# Side-chain swaps in a nanobody against HPr

The target was the phosphocarrier protein HPr from Alphaproteobacteria.

Target sequence: MSENATGSATILDPTGLHARPAVKLARLAKTFDCSVEVAASPEGAWINAKSTNSLMKMKARNGAAIFIRARGAGADSAVCELVALISSNFGDD

Starting nanobody: QVQLVETGGGLVQPGGSLRLSCTASGFTSGPLYMRWVRQAPGKGLEWLSGIDSRLGDTTYADSVKGRFTISRDNAKNTLYLQMNSLQPDDTAVYFCAAITPVTDSGSGHFSVKEYWGQGTQVTVSS

Co-folded model of the target and the binder:
């Protein structure tokens, strides 16, 4: 299928994208061989979704939109899985 | 076409156990997240437990941790909730819910859709 994919989701955690959600997000992103990046706006800045430290530096707040993009084999699956994780409040729903 | 069906509810005495099942059908690629939620009489929805399909991580609300166990059989597309040490406060309708990705037509942009079962009644009473 496509080797480029995008998606978006809303941060539901009351504390935002703090250490615990960031670790879960990076763990999932690392399971994909493709490039996986996230941003707080559609224009960027785009950051490596496989880096917990970089994710925490985004300081994404409760209610913020997170934009996801992936490039490479499996990009569709990577974006799908990340959108689902964020939308399920990192499994804490 | 997509359907979630809960079974296993019923009447049980305090301290007893029940196992709930939720069978998923009609999903093209299978749901990415499944969870259990309950609604006690006169109360709002209370999330109980969730399980992720790729990493297998499980999570639990504090109110049920140690008493309830979520598990999933991918071959049968079935989600389970083993409920032990049931108390009258656990009386509720128990719902299965699942999250699956969808694409916007013509954009290649992914979002999600959530599906719910009809619920199964659990009553804990002498």
């Amino acid at each position: 299928m496509s080797e480029n994919a995008t998606g978006s989701a809303t941060i539901l955690d009351p504390t935002g994208l703090h250490a615990r959600p960031a670790v879960k997000l990076a763990r999932l992103a690392k399971t994909f061989d493709c490039s996986v990046e996230v941003a707080a706006s559609p224009e960027g800045a785009w950051i490596n979704a496989k880096s917990t430290n970089s994710l925490m530096k985004m300081k994404a707040r409760n209610g913020a939109a997170i934009f996801i993009r992936a490039r490479g084999a499996g990009a569709d699956s990577a974006v799908c899985e990340l959108v689902a994780l964020i939308s399920s409040n990192f499994g804490d729903d | 076409q997509v359907q979630l069906v809960e079974t296993g509810g019923g009447l049980v005495q305090p301290g007893g156990s029940l196992r709930l099942s939720c069978t998923a059908s009609g999903f093209t690629s299978g749901p990415l997240y499944m969870r259990w939620v309950r609604q006690a009489p006169g109360k709002g929805l209370e999330w109980l437990s969730g399980i992720d399909s790729r990493l297998g991580d499980t999570t639990y609300a504090d109110s049920v941790k140690g008493r309830f166990t979520i598990s999933r059989d991918n071959a049968k597309n079935t989600l389970y909730l083993q409920m032990n040490s049931l108390q009258p406060d656990d009386t509720a309708v128990y719902f299965c819910a699942a999250i699956t990705p969808v694409t916007d037509s013509g954009s290649g942009h992914f979002s999600v859709k959530e599906y719910w079962g009809q619920g199964t009644q659990v009553t804990v009473s002498s």

All structures and binding outcomes here were computed, and none has been measured in an experiment.

1. V112A shortened a CDR3 side chain that rested on Val83, Ala84 and Ser87 in a target helix. With this swap, the binder was expected to bind more tightly. Alanine only grazed Val83 and Ser87, while the binder's Tyr33 gained a hydrogen bond to the backbone of HPr's Gly91. Less bulk may have let the nanobody settle better. This variant became the parent, the best design so far and the base for further swaps.

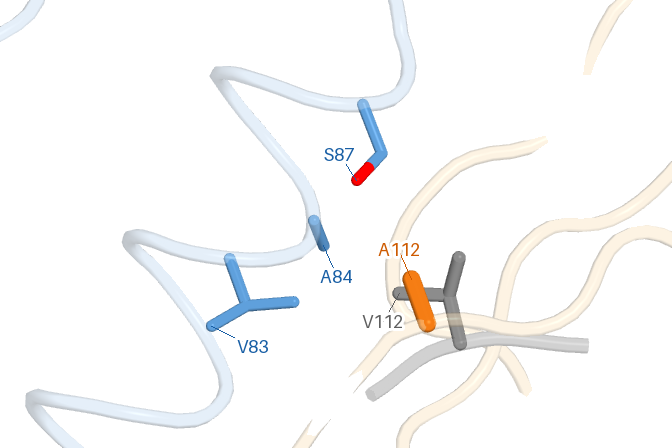
V112A beside HPr's Val83, Ala84 and Ser87, with the old side chain gray, the new one orange and target residues blue. These views use one predicted model apiece and draw its polar contacts as dashes; the discussion ignores those that don't recur across predictions.

2. R35S replaced a CDR1 arginine that had no lasting contact with HPr. The prediction was weaker binding than the parent's. Serine made no lasting contact either, and the binder's Tyr33 lost its hydrogen bond to HPr's Gly91, so the arginine may have helped indirectly by positioning its neighbors.

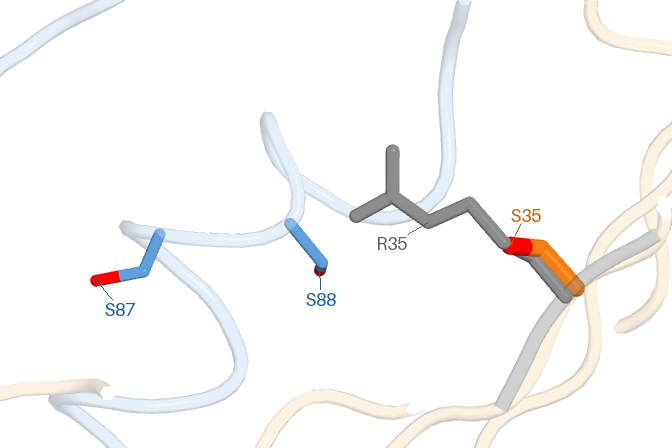
R35S, shown with HPr's Ser87 and Ser88.

3. R54F and G108L came together. In CDR2, Arg54 had touched HPr's Leu28, Phe32 and Glu81 and hydrogen-bonded to Thr31; in CDR3, Gly108 had shared a backbone hydrogen bond with HPr's Thr6. After these swaps, predicted affinity was lower. Leucine kept the backbone bond, while phenylalanine lay against Leu28, Thr31 and Glu81 without a hydrogen bond. That missing bond was a plausible cost, though neither swap was tested alone.

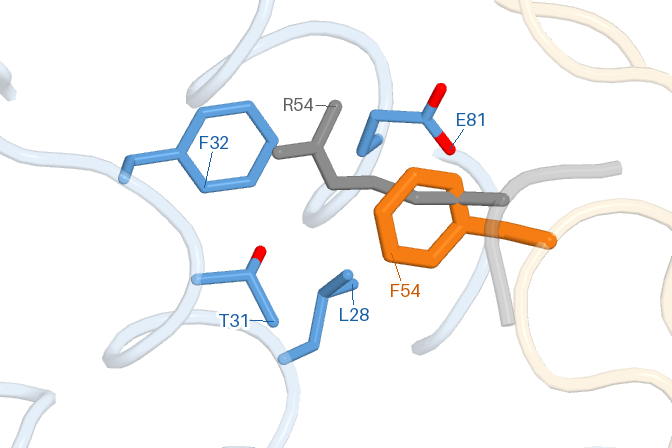
R54F among HPr's Leu28, Thr31, Phe32 and Glu81.

4. F110P changed a CDR3 residue that packed against HPr's Ala5, Asp76, Val79 and Cys80 and made backbone hydrogen bonds with Thr6 and Ser8 of a target strand. The computed outcome was a large loss of binding. Proline touched only the target's Gly7 and Cys80, and both bonds disappeared. Lacking a backbone NH and an aromatic ring, it probably spoiled both strand pairing and packing.

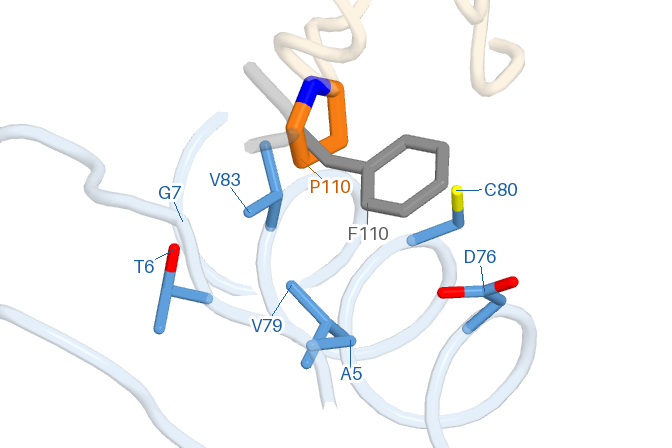
F110P with HPr's Ala5, Thr6, Gly7, Asp76, Val79 and Cys80.

5. F110Y added a hydroxyl to that same ring, and A112V restored valine where alanine had brushed HPr's Val83 and Ser87. Against the parent, the pair was predicted to leave binding about the same. Tyrosine kept the ring's contacts and hydrogen-bonded to the target's Asp76, while valine pressed on Val83 and Ser87. Since alanine had earlier beaten valine, a helpful tyrosine may have offset the reversal. The parent stayed.

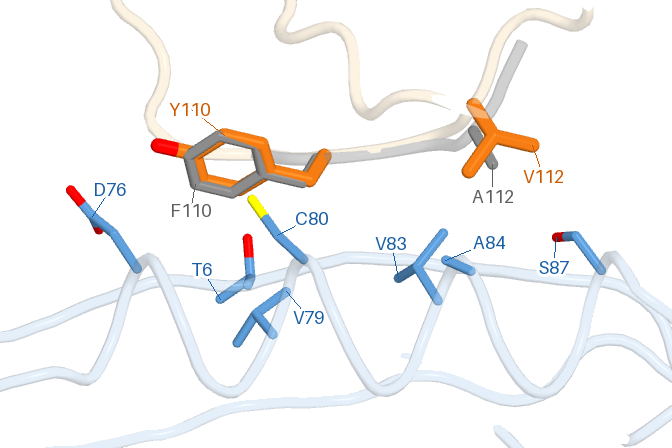
F110Y and A112V with HPr's Thr6, Asp76, Cys80, Val83 and Ser87.

6. H109Y and S111M altered CDR3, where His109 had hydrogen-bonded to HPr's Thr6 and Ser8, and Ser111 had grazed HPr's Ser8 and Val83. In the model, the pair was detrimental to binding. Tyrosine lay along the target strand from Thr6 to Ser8 without those bonds, and methionine added no firm contact. Losing histidine's polar contacts seemed the likelier cause, but the swaps were not separated.

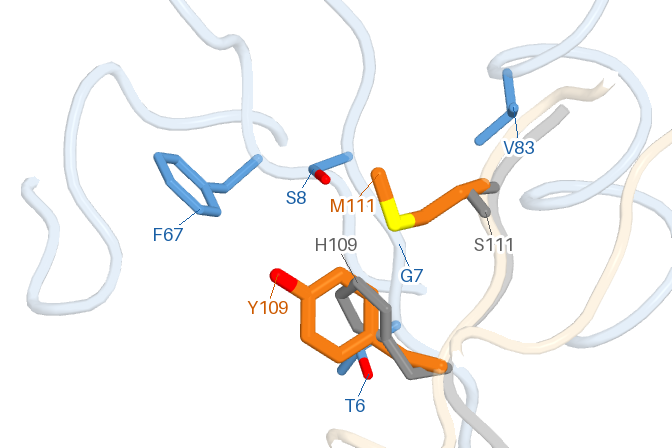
H109Y and S111M near HPr's Thr6, Gly7, Ser8 and Val83.

7. L32Q put a polar amide in place of a CDR1 leucine that sat on HPr's Cys80, Glu81 and Ala84. With L32Q, the binder was expected to bind less tightly. Glutamine found no stable partner, and the binder's Pro31 took over part of the patch. This largely nonpolar spot probably offered the amide little in exchange for leaving water.

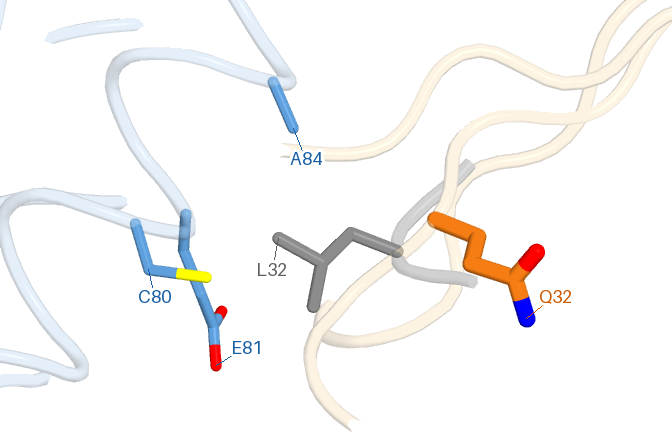
L32Q beside HPr's Cys80, Glu81 and Ala84.

8. L55F enlarged a CDR2 residue touching HPr's Leu28, and F110Y again changed the CDR3 ring lying on HPr's Ala5, Asp76, Val79 and Cys80. The prediction was improved binding. The binder's Phe55 reached both Arg27 and Leu28 of the target, its Tyr110 kept the strand pairing, and its Pro31 replaced Leu32 against the helix. Broader packing and a hydroxyl near HPr's Asp76 could each have helped. Both swaps entered the new parent.

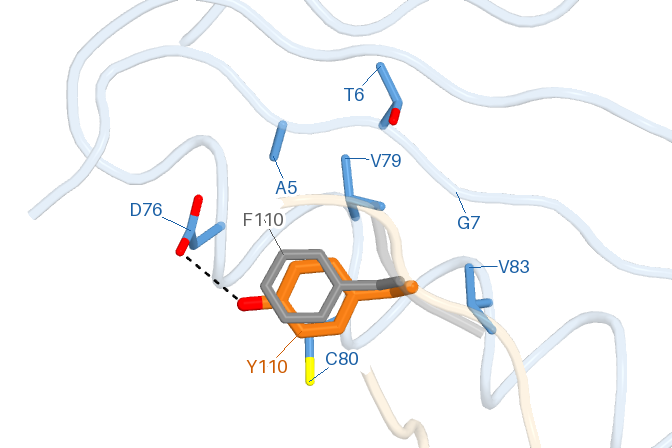
F110Y with HPr's Thr6, Asp76, Val79 and Cys80.

9. D57L removed the CDR2 aspartate that formed a salt bridge with HPr's Arg27. After the swap, modeled affinity was far lower. Leucine made no lasting contact, and the binder's Phe55 also lost its hold on that arginine. The charge pair may have both attracted the target and held Arg27 against the ring.

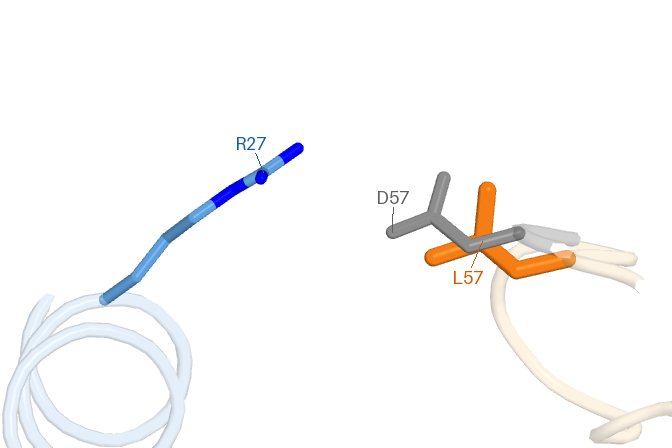
D57L with HPr's Arg27.

10. P101A replaced a CDR3 proline resting on HPr's Cys80 and Ala84. The predicted outcome was a gain in binding. Alanine kept both contacts and added the target's Val83, perhaps because a smaller residue with a freer backbone could nestle closer to the helix. This variant became the parent.

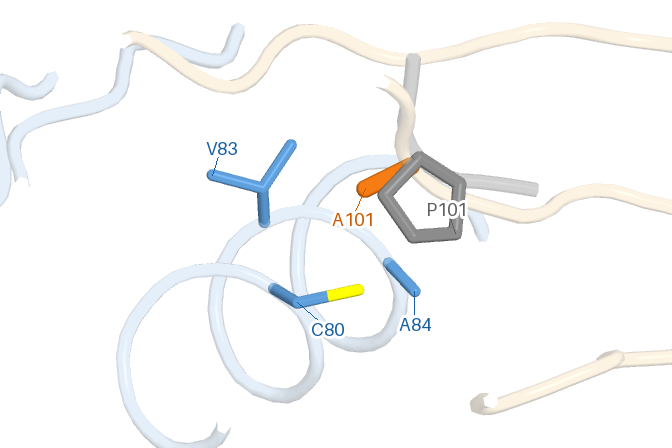
P101A against HPr's Cys80, Val83 and Ala84.

11. F55Y added a hydroxyl to the CDR2 ring covering HPr's Arg27 and Leu28. Against the parent, it was predicted to make a poorer binder. Tyrosine kept Arg27 but lost Leu28, suggesting that the more polar ring sat less comfortably on that hydrophobic side chain.

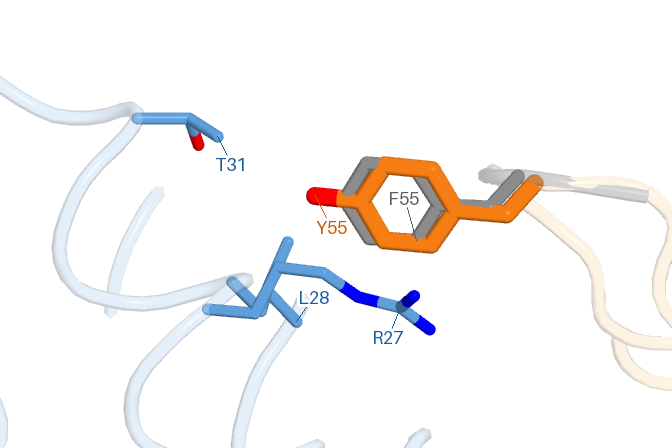
F55Y near HPr's Arg27, Leu28 and Thr31.

12. P31M replaced the CDR1 proline now lying on HPr's Cys80, Glu81 and Ala84. The model suggested it was neutral for binding. Methionine did not hold the patch, but the binder's Asp52 gained a salt bridge to HPr's Arg27. Either that compensated or the proline's contacts were worth little. The parent was kept.

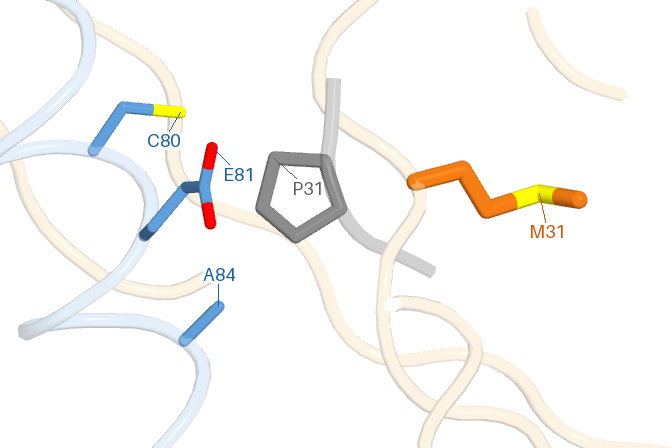
P31M with HPr's Cys80, Glu81 and Ala84.

13. L32P changed a CDR1 leucine that no longer held the target, and G108R changed the CDR3 glycine bonded to HPr's Thr6. With both, the binder was expected to bind about as tightly. Proline stayed out of steady contact. Arginine kept the backbone bond, reached the target's Ser2 and Ala5, and formed a salt bridge with its Asp76. Contacts lost by the binder's Pro31 and His109 may have canceled these gains, and neither swap was kept.

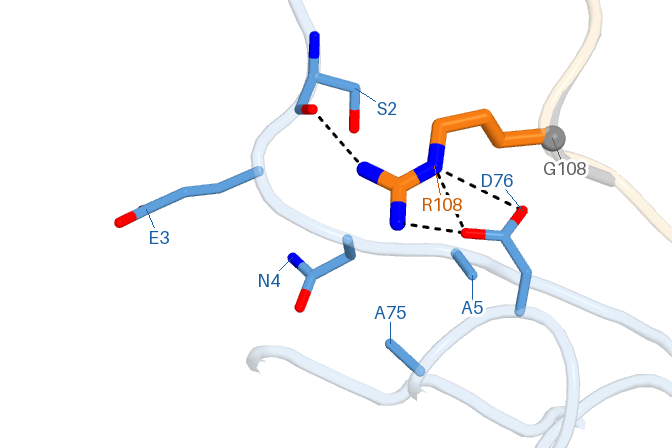
G108R near HPr's Ser2, Ala5 and Asp76.

14. Y33V shrank a CDR1 tyrosine spanning HPr's Ala84, Leu85 and Ser88, while D57Q neutralized the binder's partner for HPr's Arg27. After these swaps, computed affinity was lower. Valine no longer reached Leu85, and glutamine offered Arg27 a hydrogen bond in place of the salt bridge. Either change could have accounted for the drop.

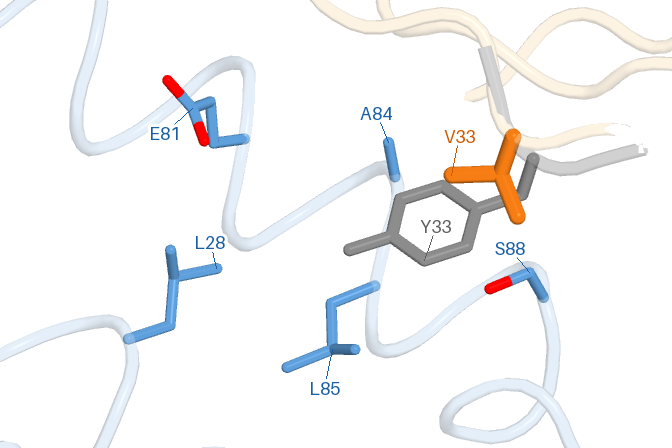
Y33V beside HPr's Ala84, Leu85 and Ser88.

15. Y110R replaced the CDR3 tyrosine that packed against HPr's Asp76, Val79 and Cys80 and hydrogen-bonded to Asp76. The modeled outcome was a large loss of binding. Arginine formed a salt bridge with Asp76 but gave up Val79, Cys80 and the backbone bond to the target's Ser8, and the nanobody shifted position. A matching charge apparently could not replace the ring's packing.

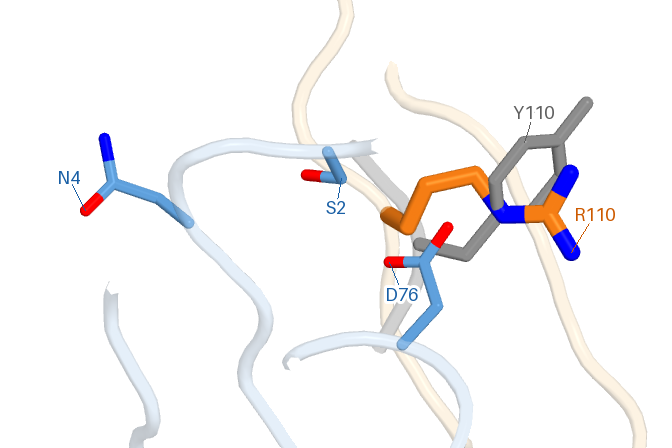
Y110R near HPr's Ser2, Asn4 and Asp76, with the old binder overlaid on the new pose.

16. A101I enlarged the CDR3 alanine sitting on HPr's Cys80, Val83 and Ala84, and G108H replaced the glycine paired with HPr's Thr6. Relative to the parent, the pair was predicted to be strongly detrimental. Histidine added contacts with the target's Ala5 and Asp76, but isoleucine lost Cys80, the nanobody moved, and its Pro31 left the helix. Crowding by the branched isoleucine was a plausible cause, though histidine could not be cleared.

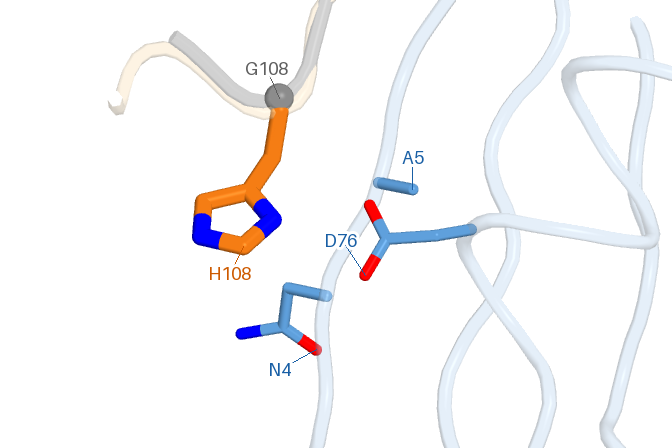
G108H with HPr's Asn4, Ala5 and Asp76.

The best design was variant 10, which carried L55F, P101A, F110Y and V112A. It had a confidently modeled interface and was predicted to bind far better than the starting nanobody.

Final sequence: QVQLVETGGGLVQPGGSLRLSCTASGFTSGPLYMRWVRQAPGKGLEWLSGIDSRFGDTTYADSVKGRFTISRDNAKNTLYLQMNSLQPDDTAVYFCAAITAVTDSGSGHYSAKEYWGQGTQVTVSS

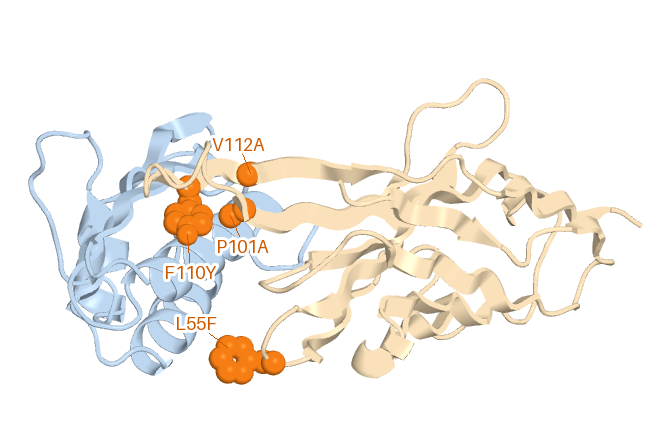
The final complex, with HPr pale blue, the nanobody pale orange and side chains that differ from the start as orange spheres.

The predictions favored a CDR3 that paired with HPr's strand at Thr6 and Ser8 while fitting closely against the neighboring helix. On the binder, that meant an aromatic ring at 110, probably best as tyrosine facing HPr's Asp76, a hydrogen-bonding histidine at 109, and small alanines at 101 and 112. In CDR2, they favored a negative charge at 57 for HPr's Arg27 and a nonpolar ring at 55 over HPr's Arg27 and Leu28. The binder's Arg35 was worth keeping despite its lack of steady contact. Its Tyr33 and Arg54 also looked useful, although these, like His109, were only changed in paired swaps.

The modeled losses argued against proline or arginine at binder position 110, leucine at 57, added polarity at 32 or 55, and bulk at 112 and probably 101. New polar contacts brought no predicted gain when existing packing was lost along the way.